# Variants of a nanobody against a DUF222 domain-containing protein

The surface covered by the binder lay on a bacterial DUF222 domain-containing protein and was formed by two helical stretches and a neighbouring loop region. It presented a mixture of hydrophobic, polar and charged side chains. The binder was a nanobody (VHH) of 124 residues, numbered sequentially rather than by an antibody scheme. All structures and effects on binding were computed, not measured.

Target sequence: MSQTAPVAPSTDSVRAWYDQALVEDAMVYDITREAATVLSSLLLTRMSEATDDGAREHWAARRRLVKQQTKALDPADRAGLIAQQQAWVHEAQALTDLPLT

Starting binder sequence: QVQLVESGGGLVQPGGSLRLSCAASGLIVDLLTLNWVRQPPGKGLEWVSAITYDGGRAYYADSVEGRFTIIRDNDKKMVYLQMTSLKTEDTAVYYCARIGGYDTSLDSYLFDPEGQGTQVTVSS

This is the structural model for those sequences.
């Protein structure tokens, strides 16, 4: 198990954990599912606020893909789970940075 | 927009019990795994426990397993940490936190405490 005691960046919103970290595969799986659920919620917001049918279908299609990817998760594949959650977190951050149009 | 406010800390003797509370509010908070983390005096932040959004699974650091219980009540938007068999080593400021992300170079999760924390002091 990896351990860390980093000091958060100059903001107070992020801190790191150190000394003793035991992150079980089951917990990694749960966190991956959480990332999918958060992204799906952001995509739903984009769908509901879209004023163009093409844009709405784009977000809806992306949301359907997230759901299919979630069903395909392998709880025993820790590296795959971490890669998937990082990709979903990155996509969620990019959506948060994009203006709603 | 997630807000987490801790309370319930205090001074207890070794072997004693204490229940910490975390009032959770904000957009998407009901979707999040929530955690207790602690900062012992002069040390960095240490993960203690996690509970999934629906309360279906709970996880504990080895140092507290069997002594601490994390509880979630989404109707009241509360997370609790029931601590028993307290030891001097449990002395820390306790924070309720969401996961801030995974750092591949550290192979570890980063935590995002939002509140001021609540002091727990275990002393004879």
């Amino acid at each position: 198990m990896s351990q860390t005691a980093p000091v958060a960046p100059s903001t107070d919103s992020v801190r790191a954990w150190y000394d003793q970290a035991l992150v079980e595969d089951a917990m990694v799986y749960d966190i991956t599912r959480e990332a999918a659920t958060v992204l799906s919620s952001l995509l739903l917001t984009r769908m509901s606020e879209a004023t163009d049918d093409g844009a709405r279908e784009h977000w809806a299609a992306r949301r359907r893909l997230v759901k299919q990817q979630t069903k395909a998760l392998d709880p025993a594949d820790r590296a795959g789970l971490i890669a998937q959650q990082q990709a979903w977190v990155h996509e969620a951050q990019a959506l948060t940075d994009l203006p709603l149009t | 927009q997630v807000q987490l406010v801790e309370s319930g800390g205090g001074l207890v003797q070794p072997g004693g019990s204490l229940r910490l509370s975390c009032a959770a509010s904000g957009l998407i908070v009901d979707l999040l795994t929530l955690n207790w983390v602690r900062q012992p005096p002069g040390k960095g932040l240490e993960w203690v426990s996690a509970i999934t959004y629906d309360g279906g699974r709970a996880y504990y650091a080895d140092s507290v397993e069997g002594r601490f219980t994390i509880i979630r009540d989404n109707d009241k938007k509360m997370v609790y940490l029931q601590m028993t068999s307290l030891k001097t080593e449990d002395t820390a400021v306790y924070y309720c936190a969401r996961i801030g992300g995974y750092d591949t170079s550290l192979d570890s999760y980063l935590f995002d405490p939002e509140g001021q924390g609540t002091q727990v002091t275990v002393s004879s």

Each variant was made from, and compared with, the best design so far, termed the baseline. The starting binder was the first baseline.

## 1. L to Y at position 106

The binder with L to Y at position 106 roughly matched the baseline in predicted binding. The leucine had only grazed target T4 and P6, whereas the tyrosine rested against target Y18. In a shifted pose, binder L45 and P113 met target W17, and binder W47 gained a backbone hydrogen bond to target D19. These added contacts brought no clear benefit, and the edit was not kept.

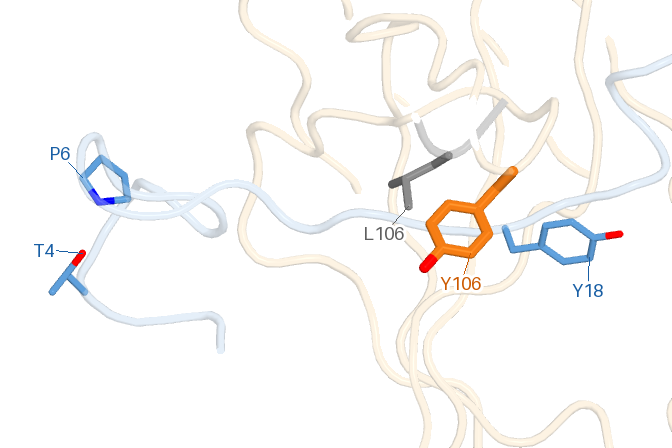
L to Y at position 106, with the old side chain in gray, the new one in orange and target T4, P6 and Y18 in blue. Here and below, any dashes link polar atoms that lie close in one sampled model; only those that persist from model to model count as bonds in the text.

## 2. T to I at position 52 and Y to W at position 109

With T to I at position 52 and Y to W at position 109 engineered in, the binder was predicted to be an essentially unchanged partner. Binder position 52 stayed against target D30. The tryptophan lost the tyrosine's hydrogen bond to target Q85, but reached target Q20, V28 and I82 and formed a backbone-to-backbone hydrogen bond with target Y18. Gains and losses may have cancelled, and neither edit was retained from this variant.

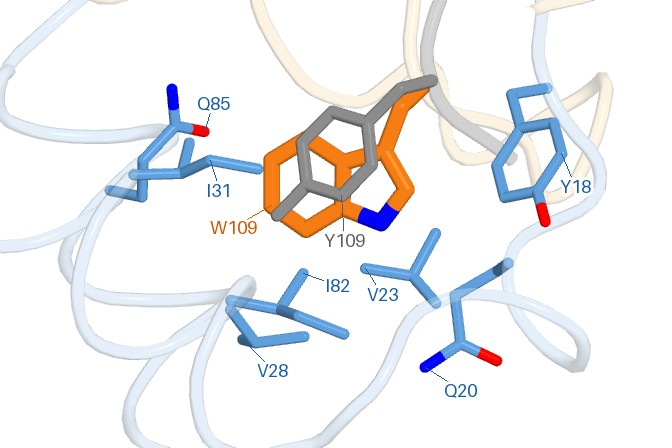
Y to W at position 109, with target Y18, Q20, V23, V28, I31, I82 and Q85.

## 3. R to A at position 57

The modelled affinity conferred by R to A at position 57 about equalled that of the baseline. Shortening the side chain removed a salt bridge with target D30, and binder Y59 lost its hydrogen bond to the backbone of target M27. The charge pair thus appeared dispensable in the starting binder, which remained the baseline.

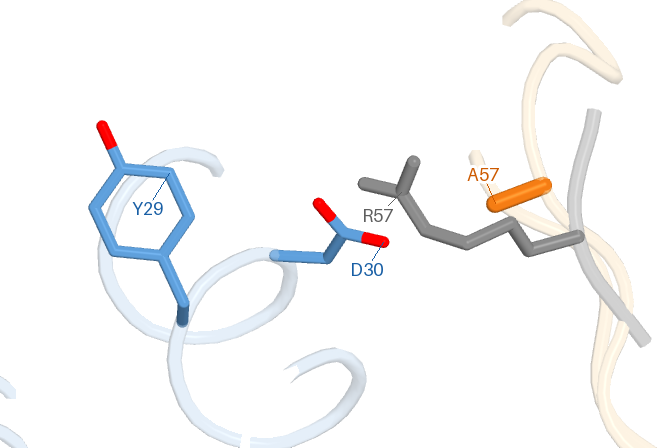
R to A at position 57, with target Y29 and D30.

## 4. T to S at position 104

When T to S at position 104 was assessed, the variant was computed to bind about as strongly as the baseline. Although the pose moved, either side chain only brushed target Q86, suggesting that the threonine's methyl group contributed little. The edit was not adopted.

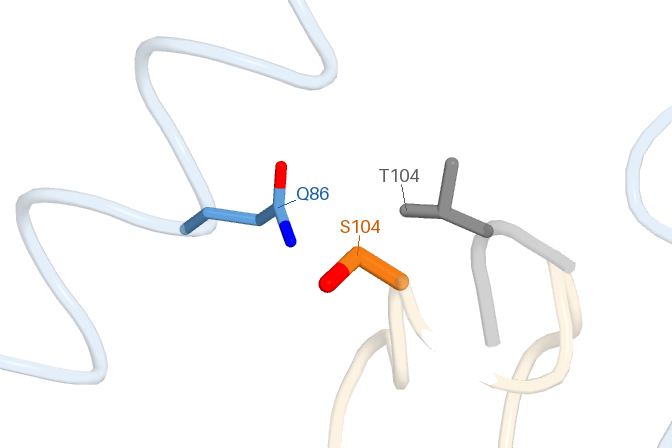
T to S at position 104, with target Q86.

## 5. Y to K at position 59 and D to S at position 107

When Y to K at position 59 and D to S at position 107 were put into the binder, predicted affinity fell. The variant could not be placed reliably on the target. In the baseline, binder Y59 had lain against target E24, A26, M27 and D30, hydrogen bonding to D30 and to the backbone of A26 and M27, while binder D107 had no consistent partner. Loss of the tyrosine was a plausible cause, but the edits were not separated, and both were discarded.

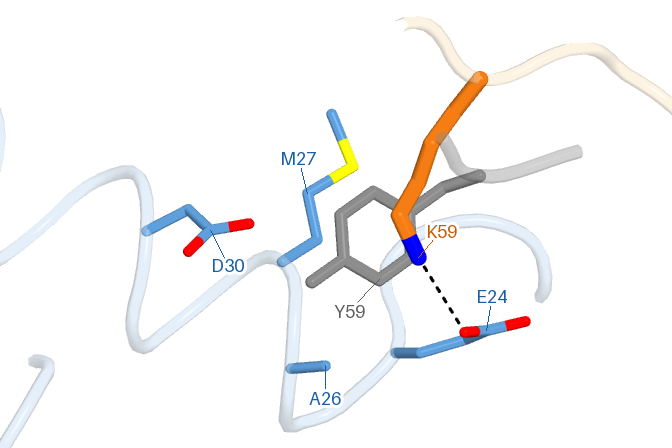
Y to K at position 59, with target E24, A26, M27 and D30.

## 6. T to I at position 52 and Y to F at position 102

Together, T to I at position 52 and Y to F at position 102 enhanced predicted affinity. Like their predecessors, binder I52 contacted target D30 and binder F102 contacted target I82, while a change in pose brought binder W47 against target Y18. Each edit removed a hydroxyl group, and a less polar ring might suit the aliphatic target I82, but neither edit could be credited alone. The pair was carried forward as the new baseline.

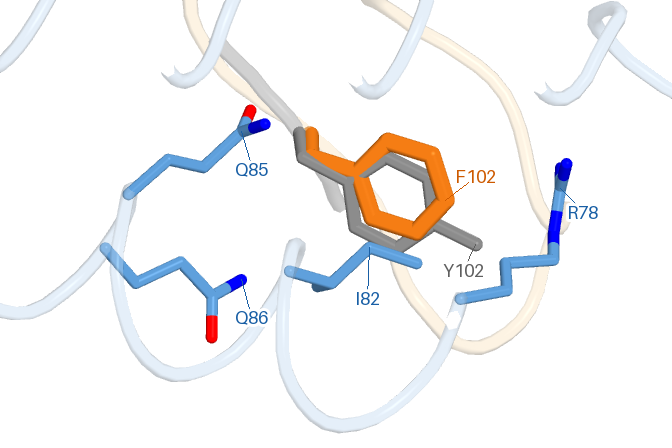
Y to F at position 102, with target R78, I82, Q85 and Q86.

## 7. R to N at position 57

The binder with R to N at position 57 underperformed the baseline in modelled binding. A neutral hydrogen bond replaced the salt bridge with target D30, and binder Y59 lost its bond to the backbone of target M27. Alanine had incurred the same losses without penalty in variant 3, so the cost probably depended on the altered baseline or on asparagine itself. The arginine was retained.

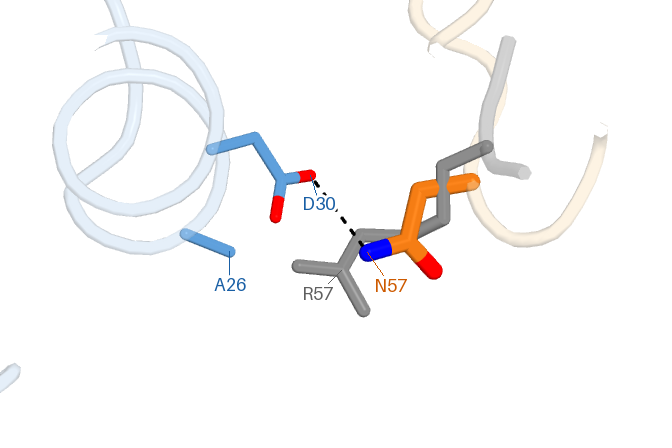
R to N at position 57, with target A26 and D30.

## 8. L to I at position 32 and D to A at position 107

Engineering in L to I at position 32 and D to A at position 107 gave the target a predicted partner that was far looser. No dependable pose emerged for the variant. In the baseline, binder L32 made only glancing contact with target E34 and V38, but binder D107 by now formed a salt bridge with target R78. Removing that charge may have been responsible, although an effect of the β-branched isoleucine was not excluded. Neither edit was kept.

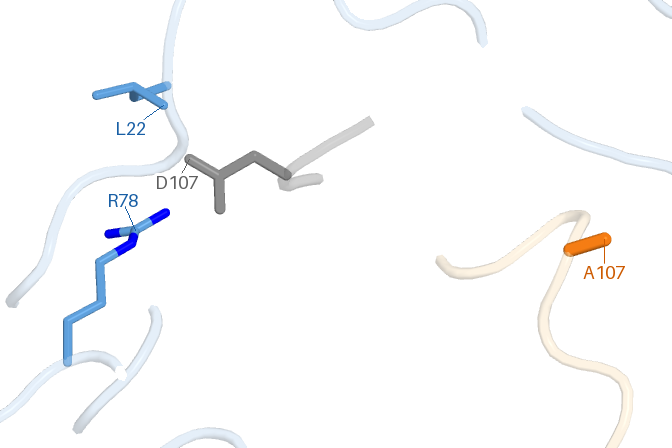
D to A at position 107, with target L22 and R78 and the variant superimposed on the earlier design's pose.

## 9. D to F at position 54

The computed affinity conferred by D to F at position 54 trailed that of the baseline. The aspartate had no persistent target contact, whereas the phenylalanine leaned on target T37. Meanwhile, binder Y59 no longer rested on target A26. A bulky nonpolar ring may have been poorly suited to this polar part of the helix, and the edit was dropped.

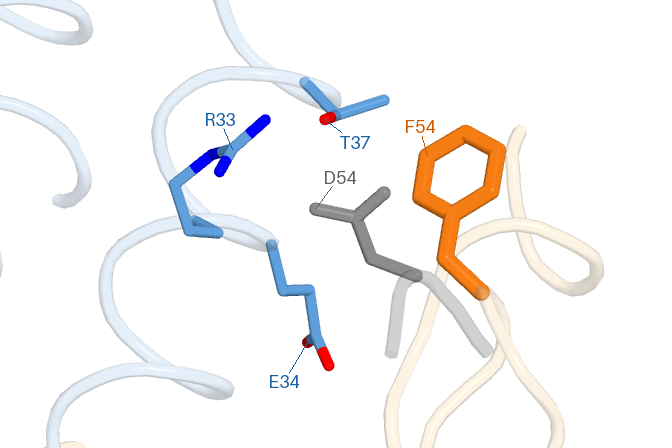
D to F at position 54, with target R33, E34 and T37.

## 10. G to R at position 55

Assessed against the target, the variant with G to R at position 55 was expected to bind about as strongly as the baseline. Neither residue engaged the target consistently, which probably explained why so large a change was tolerated. As the pose adjusted, binder Y53 reached target T37 and binder Y59 lost its packing against target A26. The baseline was unchanged.

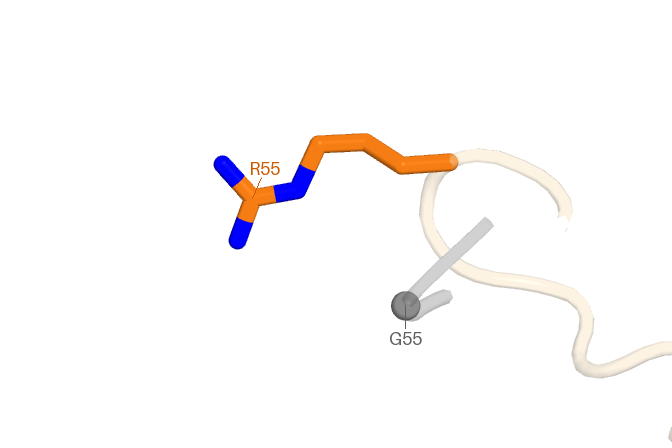
G to R at position 55, with the old binder superimposed on the new pose and no target residue near enough to draw.

## 11. F to L at position 111

When F to L at position 111 was introduced, predicted affinity more or less held. The phenylalanine had sat against target A16, while the smaller leucine found no stable partner. Binder Y59 also lost its packing against target A26 and its hydrogen bonds to the backbone of target A26 and M27, suggesting that these interactions were not essential. The edit was not carried forward.

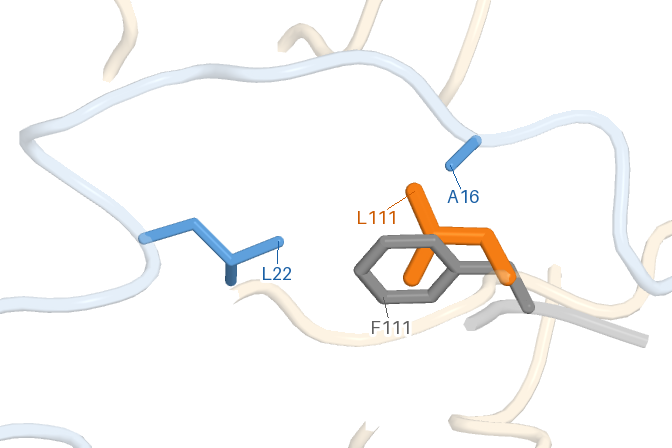
F to L at position 111, with target A16 and L22.

## 12. D to I at position 54

The edit D to I at position 54 reduced modelled affinity. In a shifted pose, the isoleucine lay against target R33, a contact the aspartate had lacked. As in variant 9, a hydrophobic residue here added contact yet fared worse. The aspartate may have favored the binder's loop conformation or complemented the nearby positive charge, and it was kept.

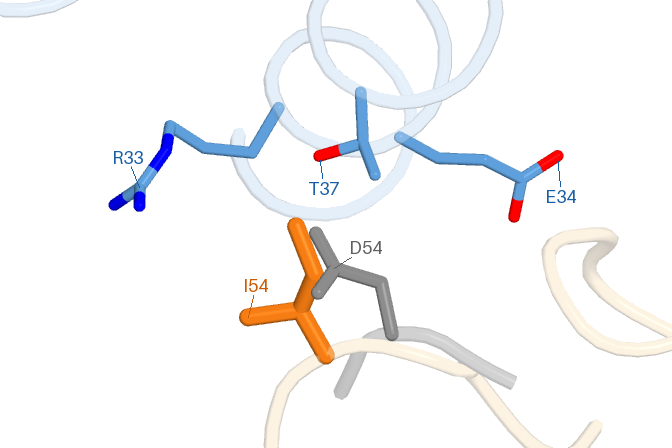
D to I at position 54, with target R33, E34 and T37.

## 13. Y to N at position 59

The binder with Y to N at position 59 was predicted to underperform the baseline. The asparagine merely skimmed target E24 and M27, reproducing neither the ring's packing nor the tyrosine's hydrogen bonds. The binder resettled with new contacts elsewhere, including its I28 against target V38, but its Y109 lost the hydrogen bond to target Q85. This single edit suggested that the site needed the reach and surface of the tyrosine, which was retained.

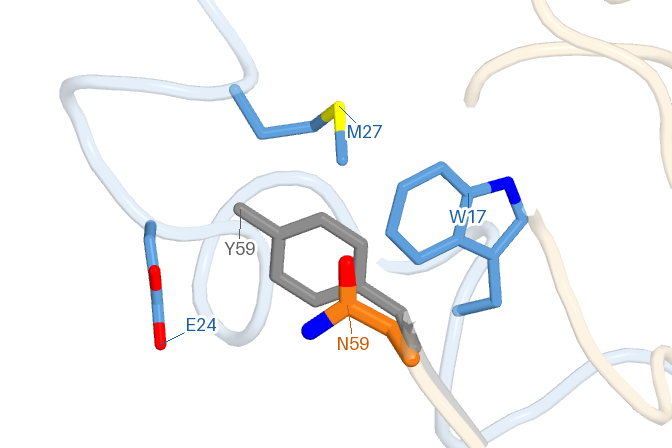
Y to N at position 59, with target W17, E24 and M27 and the old binder superimposed on the new pose.

## 14. D to F at position 54 and I to V at position 99

With D to F at position 54 and I to V at position 99 built in, the binder was modelled as a looser partner. Binder F54 lightly touched target R33 and T37, and the shorter V99 gave up most of the contact with target I31. Binder Y59 also disengaged from target A26. Because the phenylalanine had been unfavorable alone, the valine's share could not be determined. Both edits were set aside.

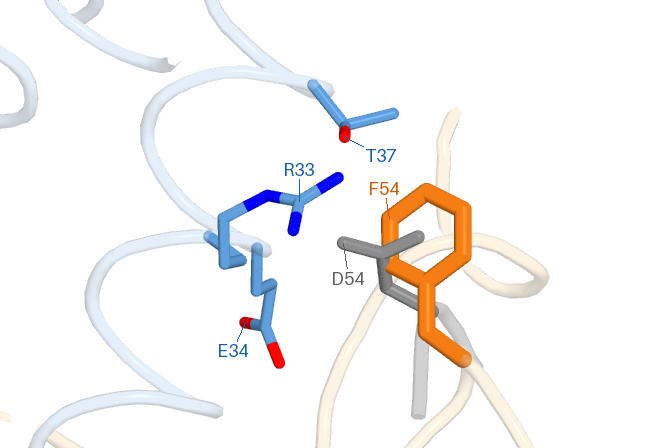
D to F at position 54, with target R33, E34 and T37.

## 15. A to I at position 50 and I to T at position 52

The predicted affinity conferred by A to I at position 50 and I to T at position 52 trailed far behind that of the baseline. Binder I50 pressed against target M27, which the alanine had only grazed, and the restored binder T52 still met target D30. The pose moved, and binder Y59 lost its hydrogen bonds to the target backbone. Crowding at position 50, the reversion at position 52 or both could have been responsible. The baseline stood.

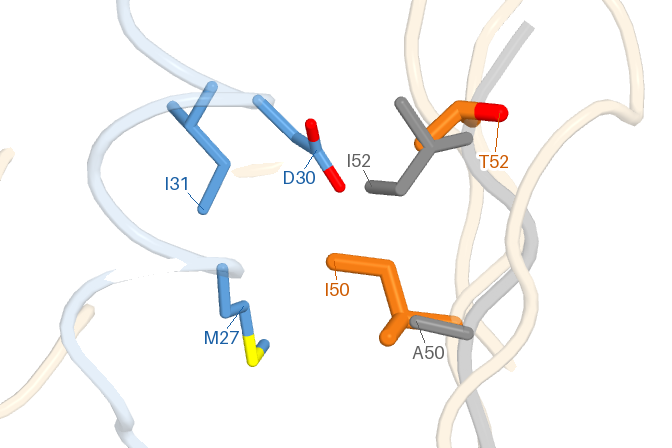
A to I at position 50 and I to T at position 52, with target M27, D30 and I31.

## 16. I to L at position 28

On assessment, the variant with I to L at position 28 was computed to bind more strongly than the baseline. The isoleucine had scarcely reached target V38, whereas the leucine, in an adjusted pose, nestled against target S41 and L42. The two residues are isomers, so branching farther from the backbone probably gave a better fit to this part of the helix. The variant became the baseline.

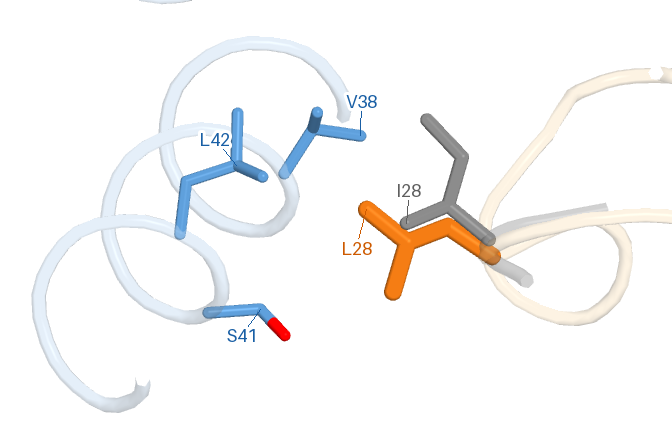
I to L at position 28, with target V38, S41 and L42.

## 17. D to L at position 107

When D to L at position 107 was put into the binder, predicted affinity fell steeply. The salt bridge with target R78 disappeared, and the leucine made no lasting contact in its place. Binder W47 and A50 moved onto target M27, but binder F102 left target I82, and binder Y109 lost its packing against target I31 and its hydrogen bond to target Q85. The charge pair therefore seemed to anchor this whole binder loop. The edit was rejected.

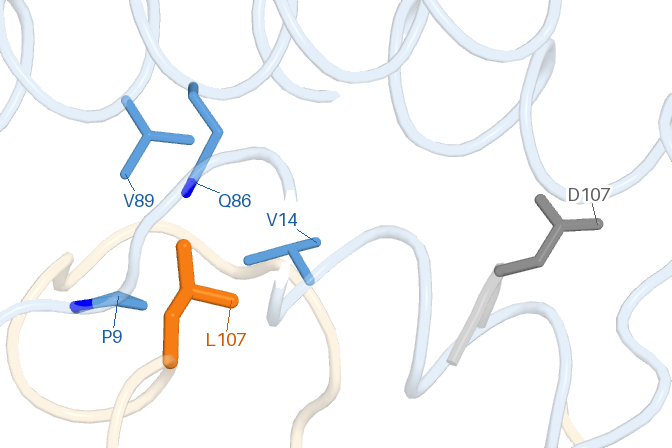
D to L at position 107, with target P9, V14, Q86 and V89 and the old binder superimposed on the new pose.

## 18. Y to G at position 53

The edit Y to G at position 53 enhanced modelled affinity. The tyrosine had rested on target E34, which the glycine hardly touched, so the contacts did not explain the gain. Removing the ring or freeing the backbone may have let the binder settle more favorably, consistent with the accompanying shift in pose. The edit was kept.

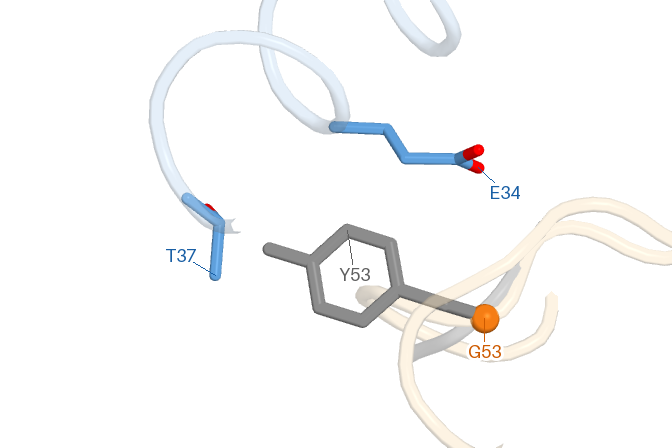
Y to G at position 53, with target E34 and T37.

## The resulting design and the target's preferences

Variant 18 was the best design overall, with a confidently modelled interface and predicted binding far better than that of the starting binder. It carried I to L at position 28, T to I at position 52, Y to G at position 53 and Y to F at position 102.

Final binder sequence: QVQLVESGGGLVQPGGSLRLSCAASGLLVDLLTLNWVRQPPGKGLEWVSAIIGDGGRAYYADSVEGRFTIIRDNDKKMVYLQMTSLKTEDTAVYYCARIGGFDTSLDSYLFDPEGQGTQVTVSS

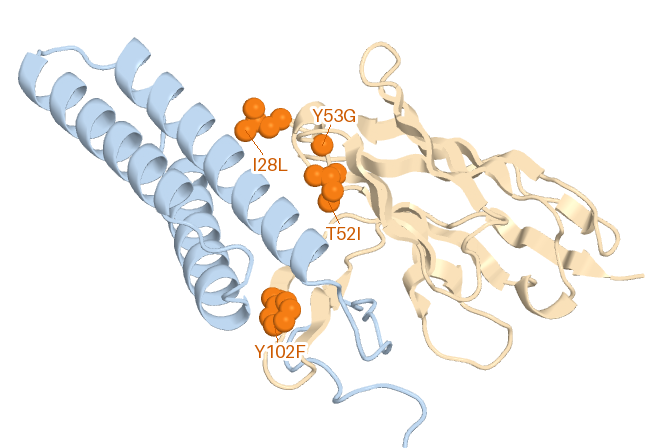
The whole final complex, with the target in pale blue, the binder in pale orange and the side chains that differ from the start as orange spheres.

The predictions favored an acidic residue at binder position 107, paired with target R78, and a tyrosine at position 59, lying across target E24, A26 and M27 and hydrogen bonding to target D30. In the improved binder, arginine at position 57 suited target D30 better than asparagine did. Binder T33 and Y109 supplied further hydrogen bonds, to target E34 and Q85 respectively, although neither was varied alone.

Around these polar interactions, the predictions favored well-fitted nonpolar side chains: binder L28 against target L42 and, as a jointly tested pair, binder I52 and F102 against target D30 and I82. They also preferred glycine to tyrosine at binder position 53. They argued against removing the charge at position 107, replacing the ring at position 59 with a short polar group, placing large hydrophobic residues at position 54, or combining isoleucine at position 50 with threonine at position 52. On this surface, additional contact alone was a poor guide to predicted affinity.